An antibody Fv against acyl carrier protein

An arginine on a helix of this acyl carrier protein from Pseudomonadota reaches between the antibody's two chains, meeting the third CDR loop of each. The structures and outcomes here may be plausible, but all are computed rather than measured.

Target: MSESTLETIREIMIDVFDLDDDFELTADTSADDIDEWDSLSHIRLVVAVERQFGIKFKNSEIEGLKNVGELVSVIDGKLG

Starting Fv: VH: EVQLQQSGTVLARPGTSVKMSCKASGYTFTKYFIHWVKQRPGQGLEWIGSINPRNGNTNYKQKFKGKAKLTAVTSASTAYMEVNSLTNEDSAVYYCTRLGVPGALDYWGQGTLVTVSA VL: DIQMTQTTSSLSASLGDRVTIGCRASQDIVDILNWYQQKPDGAVRLLIYYASKLASGVPSRFSGSGSGTHFSLTISNLEQEDIGTYFCHQDFSSLFTFGSGTKLEIK

In silico complex, binder last:
């Protein structure tokens, strides 16, 4: 799991979910840990990640993600 | 502080090419896409395309494919745009801008004025 | 491509006024809509992202609203420094588009 990918995701999620700068975001963080993570903010997150990394997600790749670590792994796989 | 410093005004003849620069400072250059935007005199903003400085991958608006070429030199933290086969329609101010978090164009260069005249 | 429409090309207002600038998208873009200010000297800065979130360093007299296809930018207590042209922008698609701009003048 790329540390720089995780840090970029952290910055995106802080802005998308309006989190405090000191929010503890780790690879184990899930939607259950973030009250602000709902169906609308999920769309913002996906679009922001796609634009920031220059990638395009398939629905199968984002459905069923359990935590941030899985998201980072999908991103790293697409980057190469 | 984040800055995008663009190269100076260009006076060019029709049929020639121009290459302009956008030097980034105050952040990790490879972390964010650089986008380019055209503005003709008295007109609005028109998106040209983008480059990922990390790997050189580009995305262009269709009308600019083959007309504009985006490159980046990571060791110099500088992005470039070359516009070829210049005509009067290419007379414009060209901005470089950074796609920041959360995916908005959060920092803009000062613009490069290109004037094409016979 | 997603077309962004700003039907008002220019408007004049007095110091202290409240002005509202509209923008429409040709399809649903949720709230992934940004606003930029271009000063008379050509300088451009980000004002609003996600339709309503204020960018860093932007005065609170600027606000944004809307979702879907209809969006607006409001400037309360208009000041001399607010002269300029205001553009909406969508990055919902990887093919970015801007509105045509609304020029704001102080009368």
């Amino acid at each position: 799991m790329s540390e720089s990918t995780l840090e970029t995701i952290r910055e995106i999620m802080i802005d998308v979910f309006d989190l405090d700068d000191d929010f503890e975001l780790t690879a184990d963080t899930s939607a259950d840990d973030i009250d602000e993570w709902d169906s609308l903010s999920h769309i913002r997150l996906v679009v922001a990640v796609e634009r920031q990394f220059g990638i395009k997600f398939k629905n199968s790749e984002i459905e069923g993600l359990k935590n941030v670590g899985e998201l980072v792994s999908v991103i790293d796989g697409k980057l190469g | 502080e984040v800055q995008l410093q663009q190269s100076g005004t260009v006076l060019a003849r029709p049929g020639t090419s121009v290459k302009m620069s956008c030097k980034a400072s105050g952040y990790t250059f490879t972390k964010y896409f650089i986008h380019w935007v055209k503005q003709r005199p008295g007109q609005g903003l028109e998106w040209i395309g983008s480059i990922n400085p990390r790997n050189g991958n580009t995305n262009y608006k269709q009308k600019f494919k083959g007309k504009a070429k985006l490159t980046a030199v990571t060791s110099a933290s500088t992005a470039y745009m070359e516009v070829n086969s210049l005509t009067n329609e290419d007379s414009a101010v060209y901005y470089c801008t950074r796609l920041g978090v959360p995916g908005a164009l959060d920092y803009w260069g000062q613009g490069t004025l290109v004037t094409v005249s016979a | 491509d997603i077309q962004m429409t700003q039907t008002t090309s220019s408007l004049s207002a007095s110091l202290g006024d409240r002005v509202t600038i509209g923008c429409r998208a040709s399809q649903d873009i949720v709230d992934i809509l940004n606003w930029y200010q271009q000063k008379p000297d050509g300088a451009v800065r980000l004002l609003i992202y996600y339709a309503s979130k204020l960018a860093s360093g932007v005065p609170s007299r600027f606000s944004g609203s809307g979702s879907g296809t209809h969006f607006s930018l409001t400037i309360s207590n208009l000041e001399q420094e607010d002269i300029g042209t205001y553009f909406c922008h969508q990055d919902f698609s990887s093919l970015f588009t801007f509105g045509s701009g609304t020029k704001l003048e102080i009368k």

Binder residues carry H: for the heavy chain or L: for the light, and target residues have no prefix. Numbering is sequential along each chain.

That arginine, Arg51, initially lies against H:Leu99 and L:Phe96 and hydrogen-bonds to the CDR-L3 backbone. The light chain also covers Arg44 and Val47, while the heavy chain meets Glu11, Asp15 and the helix end from Gln52 to Gly54. This Fv is our initial working design.

The first candidate combines H:Y32F and H:F33Y in CDR-H1. H:Tyr32 grazes Glu11 and Gln52, while H:Phe33 rests on Gln52, Phe53 and Gly54. The predicted verdict is a loss, with no reliable pose. A hydroxyl added at H:33 may crowd the helix end, but either swap could be responsible.

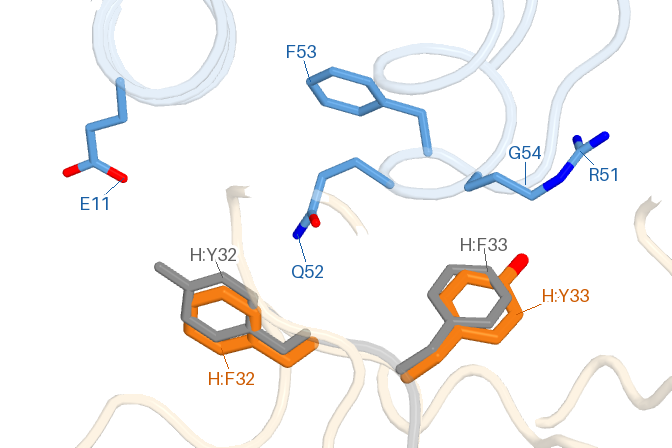
H:F33Y and H:Y32F, old side chains in gray and new in orange, with the target's Glu11 and Arg51 to Gly54 in blue. Only one of the repeated predictions is pictured each time, with dashes for its possible hydrogen bonds; a bond that most other predictions lack is treated as absent in the text.

L:V30L lengthens a CDR-L1 valine that just reaches Ile43. The modelled hold on the target becomes far looser, and the Fv cannot be placed with confidence. Perhaps the loop needs the compact valine, since so faint a contact hardly explains the result.

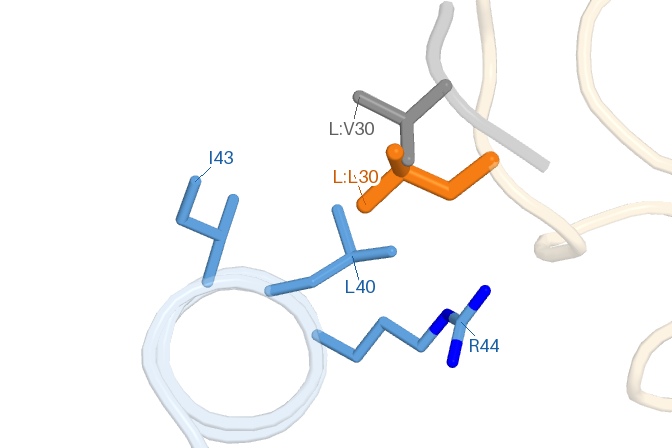
L:V30L beside Leu40, Ile43 and Arg44.

H:L99V shortens the CDR-H3 leucine lying against Arg51. Compared with the working design, this is predicted to be a poorer binder. Its pose is uncertain, but in this setting valine may fall short of the arginine that leucine supports.

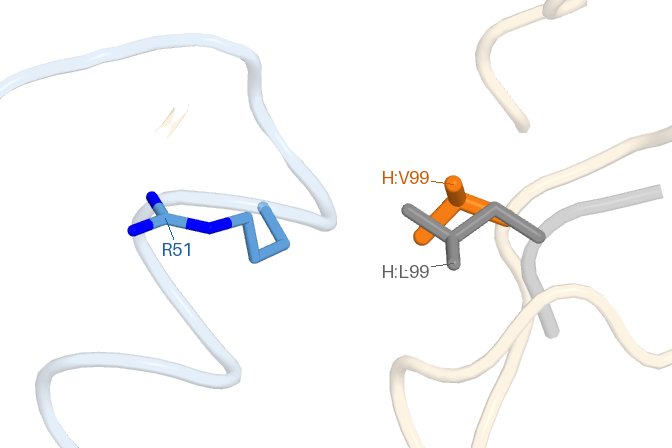
H:L99V beside Arg51.

Next come L:D31I and L:S94G. L:Asp31 in CDR-L1 forms a salt bridge with Arg44, and L:Ser94 in CDR-L3 brushes Arg51. The computed verdict is a large loss, without a dependable structure. Isoleucine cannot pair with a charge, and glycine may slacken its loop, so both are suspects.

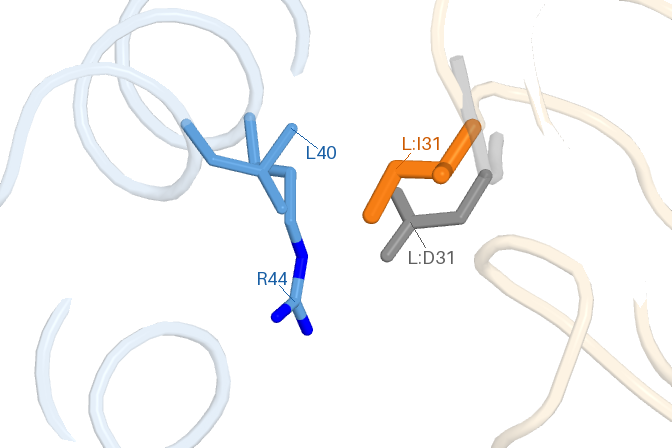
L:D31I with Leu40 and Arg44.

H:Y32E and L:Y50D turn two tyrosines into acids. H:Tyr32 only skims Glu11 and Gln52, whereas L:Tyr50 in CDR-L2 lies against Val16 and Arg44. The predicted grip is much looser, and no trustworthy pose emerges. Both rings are gone, and the new charges may be repelled by Glu11 and Asp15.

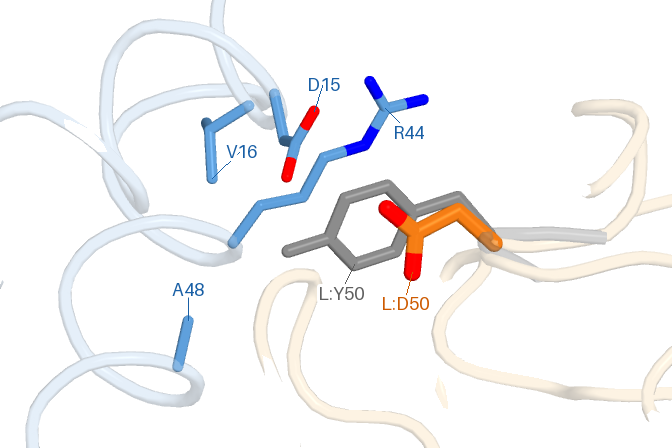
L:Y50D laid onto the earlier design's pose, with Asp15, Val16, Arg44 and Ala48.

L:S93N puts an amide in place of a CDR-L3 serine at the fringe of Arg51. It is expected to bind less well than the working design. With the placement unresolved, we can only guess that it disturbs the neighbouring backbone that holds Arg51.

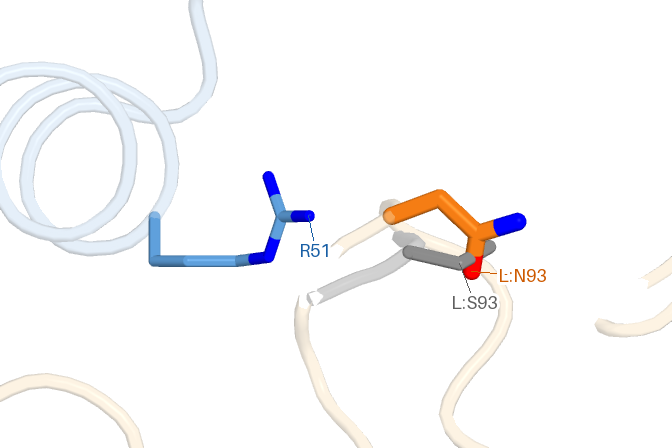
L:S93N next to Arg51.

H:L105R puts a positive charge in CDR-H3, where the leucine has no lasting contact with the target. The predicted verdict is a gain, and the swap joins the working design. H:Arg105 forms a salt bridge with Asp15, presumably because it has both the reach and the charge. That seems to outweigh some costs: H:Leu99 leaves Arg51, H:Val101 leaves Ile12, and L:Lys53 comes near the like charge of Arg44.

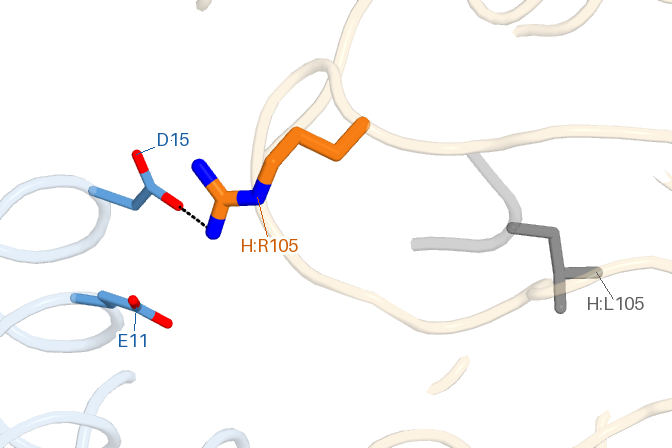
H:L105R with Glu11 and Asp15, the old binder laid onto the new pose.

H:G100I adds a branched side chain to a CDR-H3 glycine that makes no steady contact. The computed hold is looser. The isoleucine finds no partner either, although H:Arg54 now leans on Leu79. These contacts do not explain the loss, and the loop may simply need glycine's flexibility.

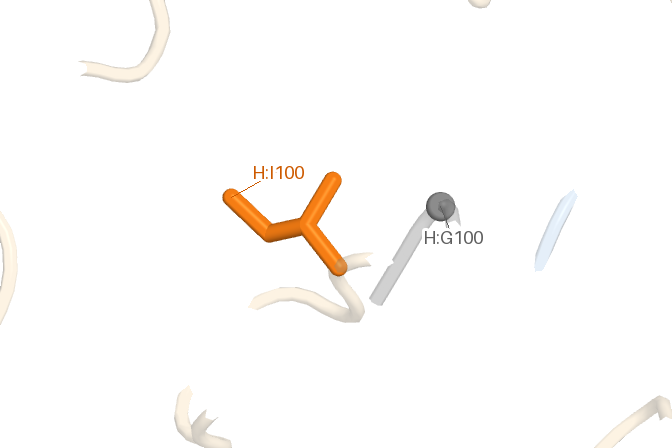
H:G100I, with no target residue close enough to draw.

L:Y50H offers Val16 and Arg44 a smaller, more polar ring in place of tyrosine. The prediction is a far poorer binder, with no settled pose. Aromatic character alone is apparently insufficient, perhaps because the arginine needs tyrosine's broader face to lie against.

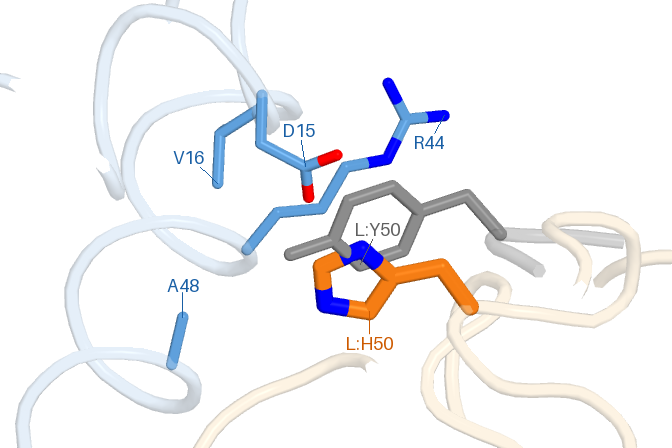
L:Y50H among Asp15, Val16, Arg44 and Ala48.

L:Y50S keeps a hydroxyl but removes the ring that covers Val16 and Arg44. The modelled verdict is a large loss, and the complex is again ill defined. A short polar side chain probably cannot replace the surface that tyrosine buries.

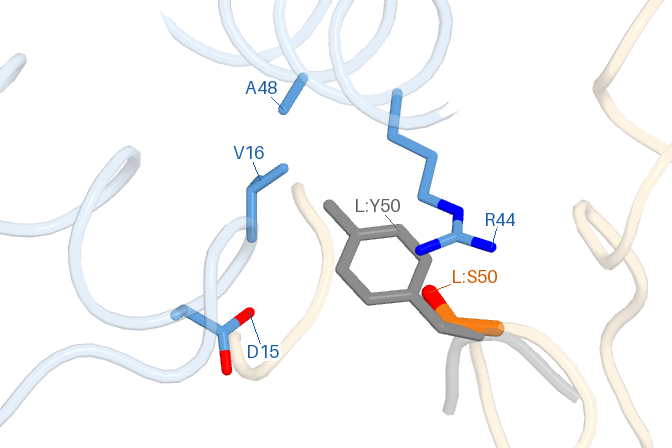
L:Y50S among Asp15, Val16, Arg44 and Ala48.

L:D31Q exchanges the acid paired with Arg44 for a longer, neutral amide. The predicted hold is far looser, with no credible pose. Glutamine can still form hydrogen bonds, so this lone swap suggests that aspartate's charge, and perhaps its short reach, is what counts.

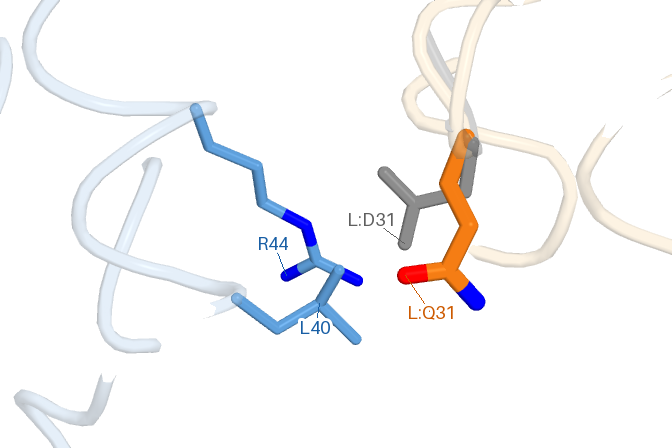
L:D31Q laid onto the earlier design's pose, with Leu40 and Arg44.

H:F33L replaces the ring now resting on Phe53 and Gly54 with a smaller aliphatic group. This is predicted to be a better binder and becomes the working design. Leucine keeps both contacts, while H:Asn52 gains a hydrogen bond to the Phe53 backbone, H:Arg54 meets Leu79, and H:Pro102 meets Ala48. Less bulk probably lets the surrounding loops settle closer.

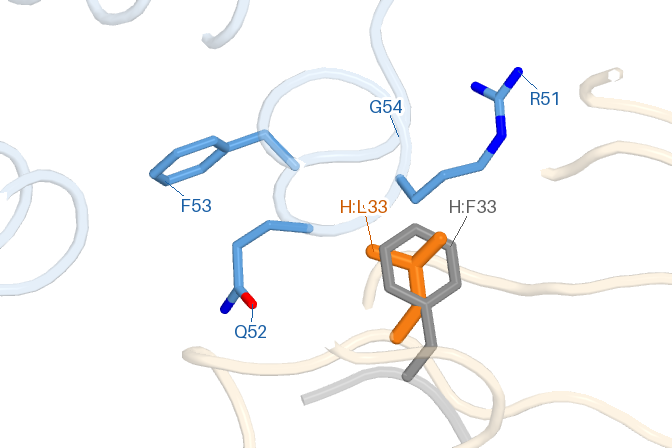
H:F33L facing Arg51, Gln52, Phe53 and Gly54.

H:I34M alters the next CDR-H1 residue, which has no regular contact with the target. The computed verdict is neutral, so isoleucine stays. Methionine does not engage the target either, and the loop seems to accept either hydrophobic group.

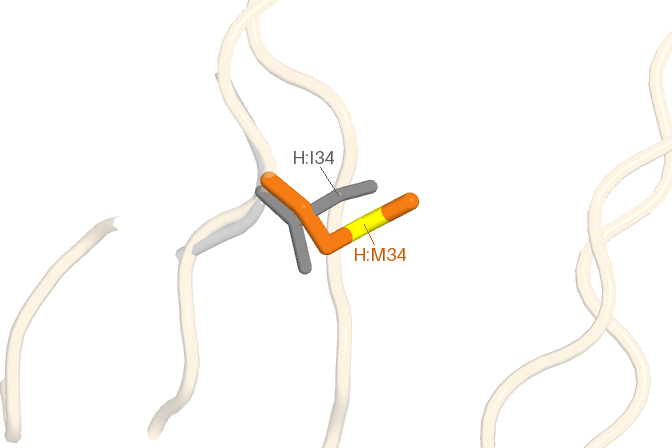
H:I34M, with no target residue near enough to show.

H:R54T and L:S93W come together, replacing the CDR-H2 arginine on Leu79 and the serine that grazes Arg51. The modelled grip loosens. Tryptophan reaches Lys56, but threonine gives up Leu79. Arg51 trades its hydrogen bonds to the L:Asp91 and L:Phe92 backbone for one to H:Gly100 and a salt bridge with L:Asp91. Asp15 loses a hydrogen bond from L:Tyr49 and meets H:Val101. The new contacts apparently fail to repay the old.

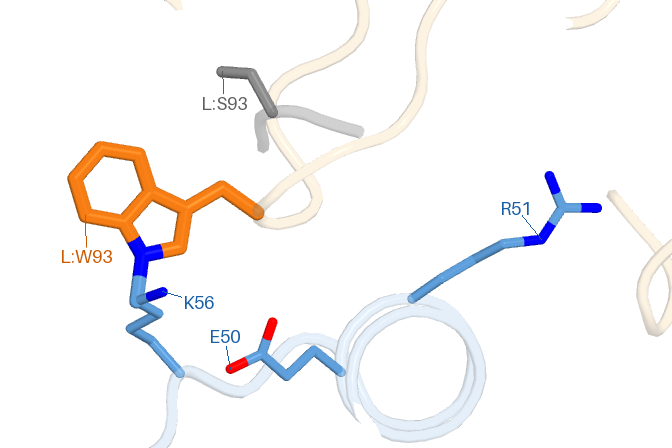
L:S93W with Glu50, Arg51 and Lys56.

Another pair is H:L33S and L:F92M. H:Leu33 covers Phe53 and Gly54, and the L:Phe92 backbone hydrogen-bonds to Arg51. The candidate is predicted to bind far more poorly. Serine only skims the helix end, while methionine finds Ile43. L:Asp91 again switches from a backbone bond to a salt bridge with Arg51, and L:Tyr49 releases Asp15. Lost hydrophobic cover at H:33 is a likely cause, though the swaps cannot be separated.

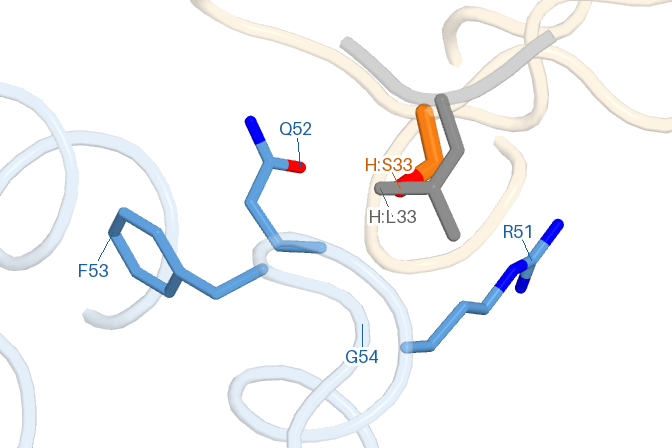
H:L33S facing Arg51, Gln52, Phe53 and Gly54.

H:G103N gives a side chain to the CDR-H3 glycine whose backbone hydrogen-bonds to Asp15. The predicted verdict is neutral, and the working design stands. Asparagine loses that bond and only brushes Glu11 and Asp15, so the contacts do not show why it costs so little.

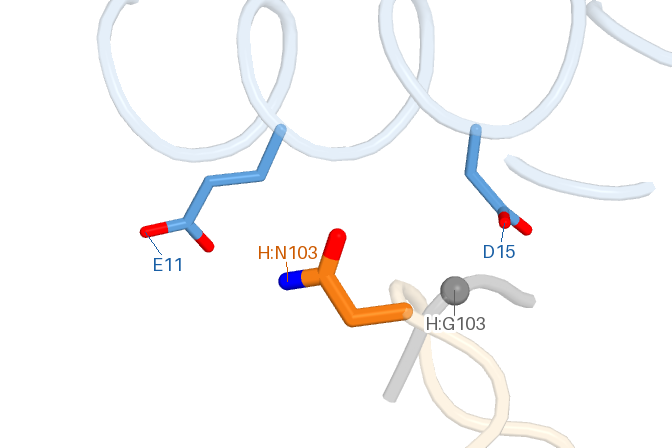
H:G103N near Glu11 and Asp15.

H:L99V returns, now with H:G103S. H:Leu99 no longer has a steady contact, and H:Gly103 bonds to Asp15 through its backbone. The computed hold is tighter, and both swaps are carried forward. Serine keeps the backbone bond and adds one from its hydroxyl to Asp15, while valine just reaches Arg51. H:Val101 gains contact with Glu11 and a backbone hydrogen bond to Gln52, though H:Pro102 leaves Ala48 and L:Tyr49 loses its bond to Asp15. Neither swap can take sole credit, but shortening H:Leu99 may be affordable once it has stopped supporting Arg51.

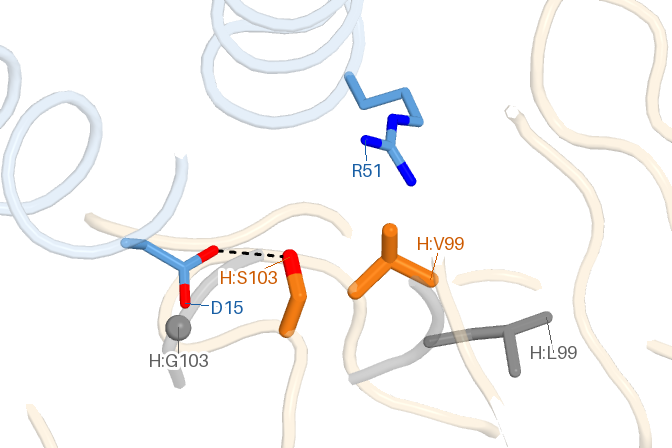
H:G103S and H:L99V with Asp15 and Arg51.

H:S103H puts a ring in place of the serine that holds Asp15 by both backbone and hydroxyl. Predicted binding is essentially unchanged, so serine stays. Histidine keeps only the backbone bond, which suggests that the hydroxyl is dispensable.

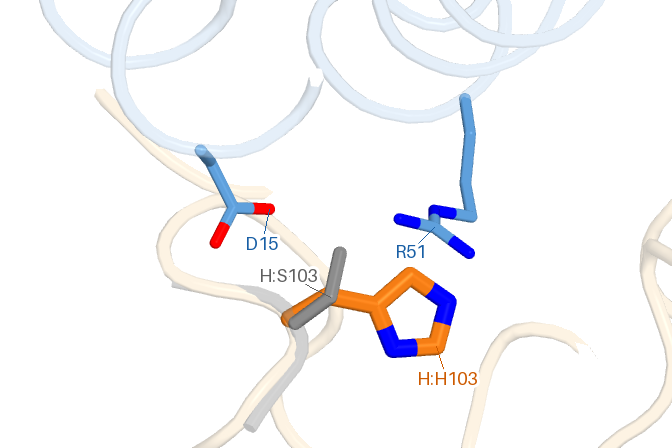
H:S103H with Asp15 and Arg51.

The best design therefore carries H:F33L, H:L99V, H:G103S and H:L105R, with the light chain unchanged. It is predicted to bind far better than the start, and its interface is modelled with confidence.

Final Fv: VH: EVQLQQSGTVLARPGTSVKMSCKASGYTFTKYLIHWVKQRPGQGLEWIGSINPRNGNTNYKQKFKGKAKLTAVTSASTAYMEVNSLTNEDSAVYYCTRVGVPSARDYWGQGTLVTVSA VL: DIQMTQTTSSLSASLGDRVTIGCRASQDIVDILNWYQQKPDGAVRLLIYYASKLASGVPSRFSGSGSGTHFSLTISNLEQEDIGTYFCHQDFSSLFTFGSGTKLEIK

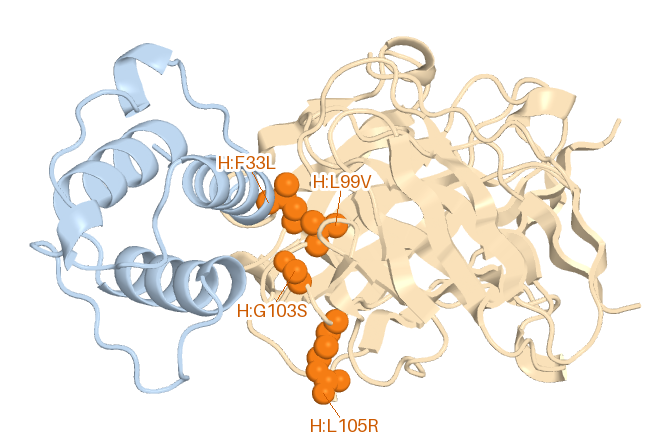
The final complex, with the target in pale blue, the binder in pale orange and the changed side chains as orange spheres.

Around Arg44, the predictions favor a short acid at L:31 and tyrosine at L:50, and every replacement tried at either comes with a large computed loss. Hydrophobic L:Val30, L:Ile32 and L:Phe92 cover Ile43 and Val47, while L:Phe96 supports Arg51. H:Lys31 and L:Lys53 supply positive partners for Glu11 and Asp18.

At Phe53 and Gly54, they favor a medium hydrophobic side chain at H:33, with CDR-H2 close enough to reach the Phe53 backbone and Leu79. Toward Asp15, they favor a backbone hydrogen bond from H:103, where the side chain can vary, and arginine at H:105, although its salt bridge is not among the final model's contacts. They argue against extra bulk at L:30, L:93 and H:100, and against shortening H:99 on its own while it still rests on Arg51.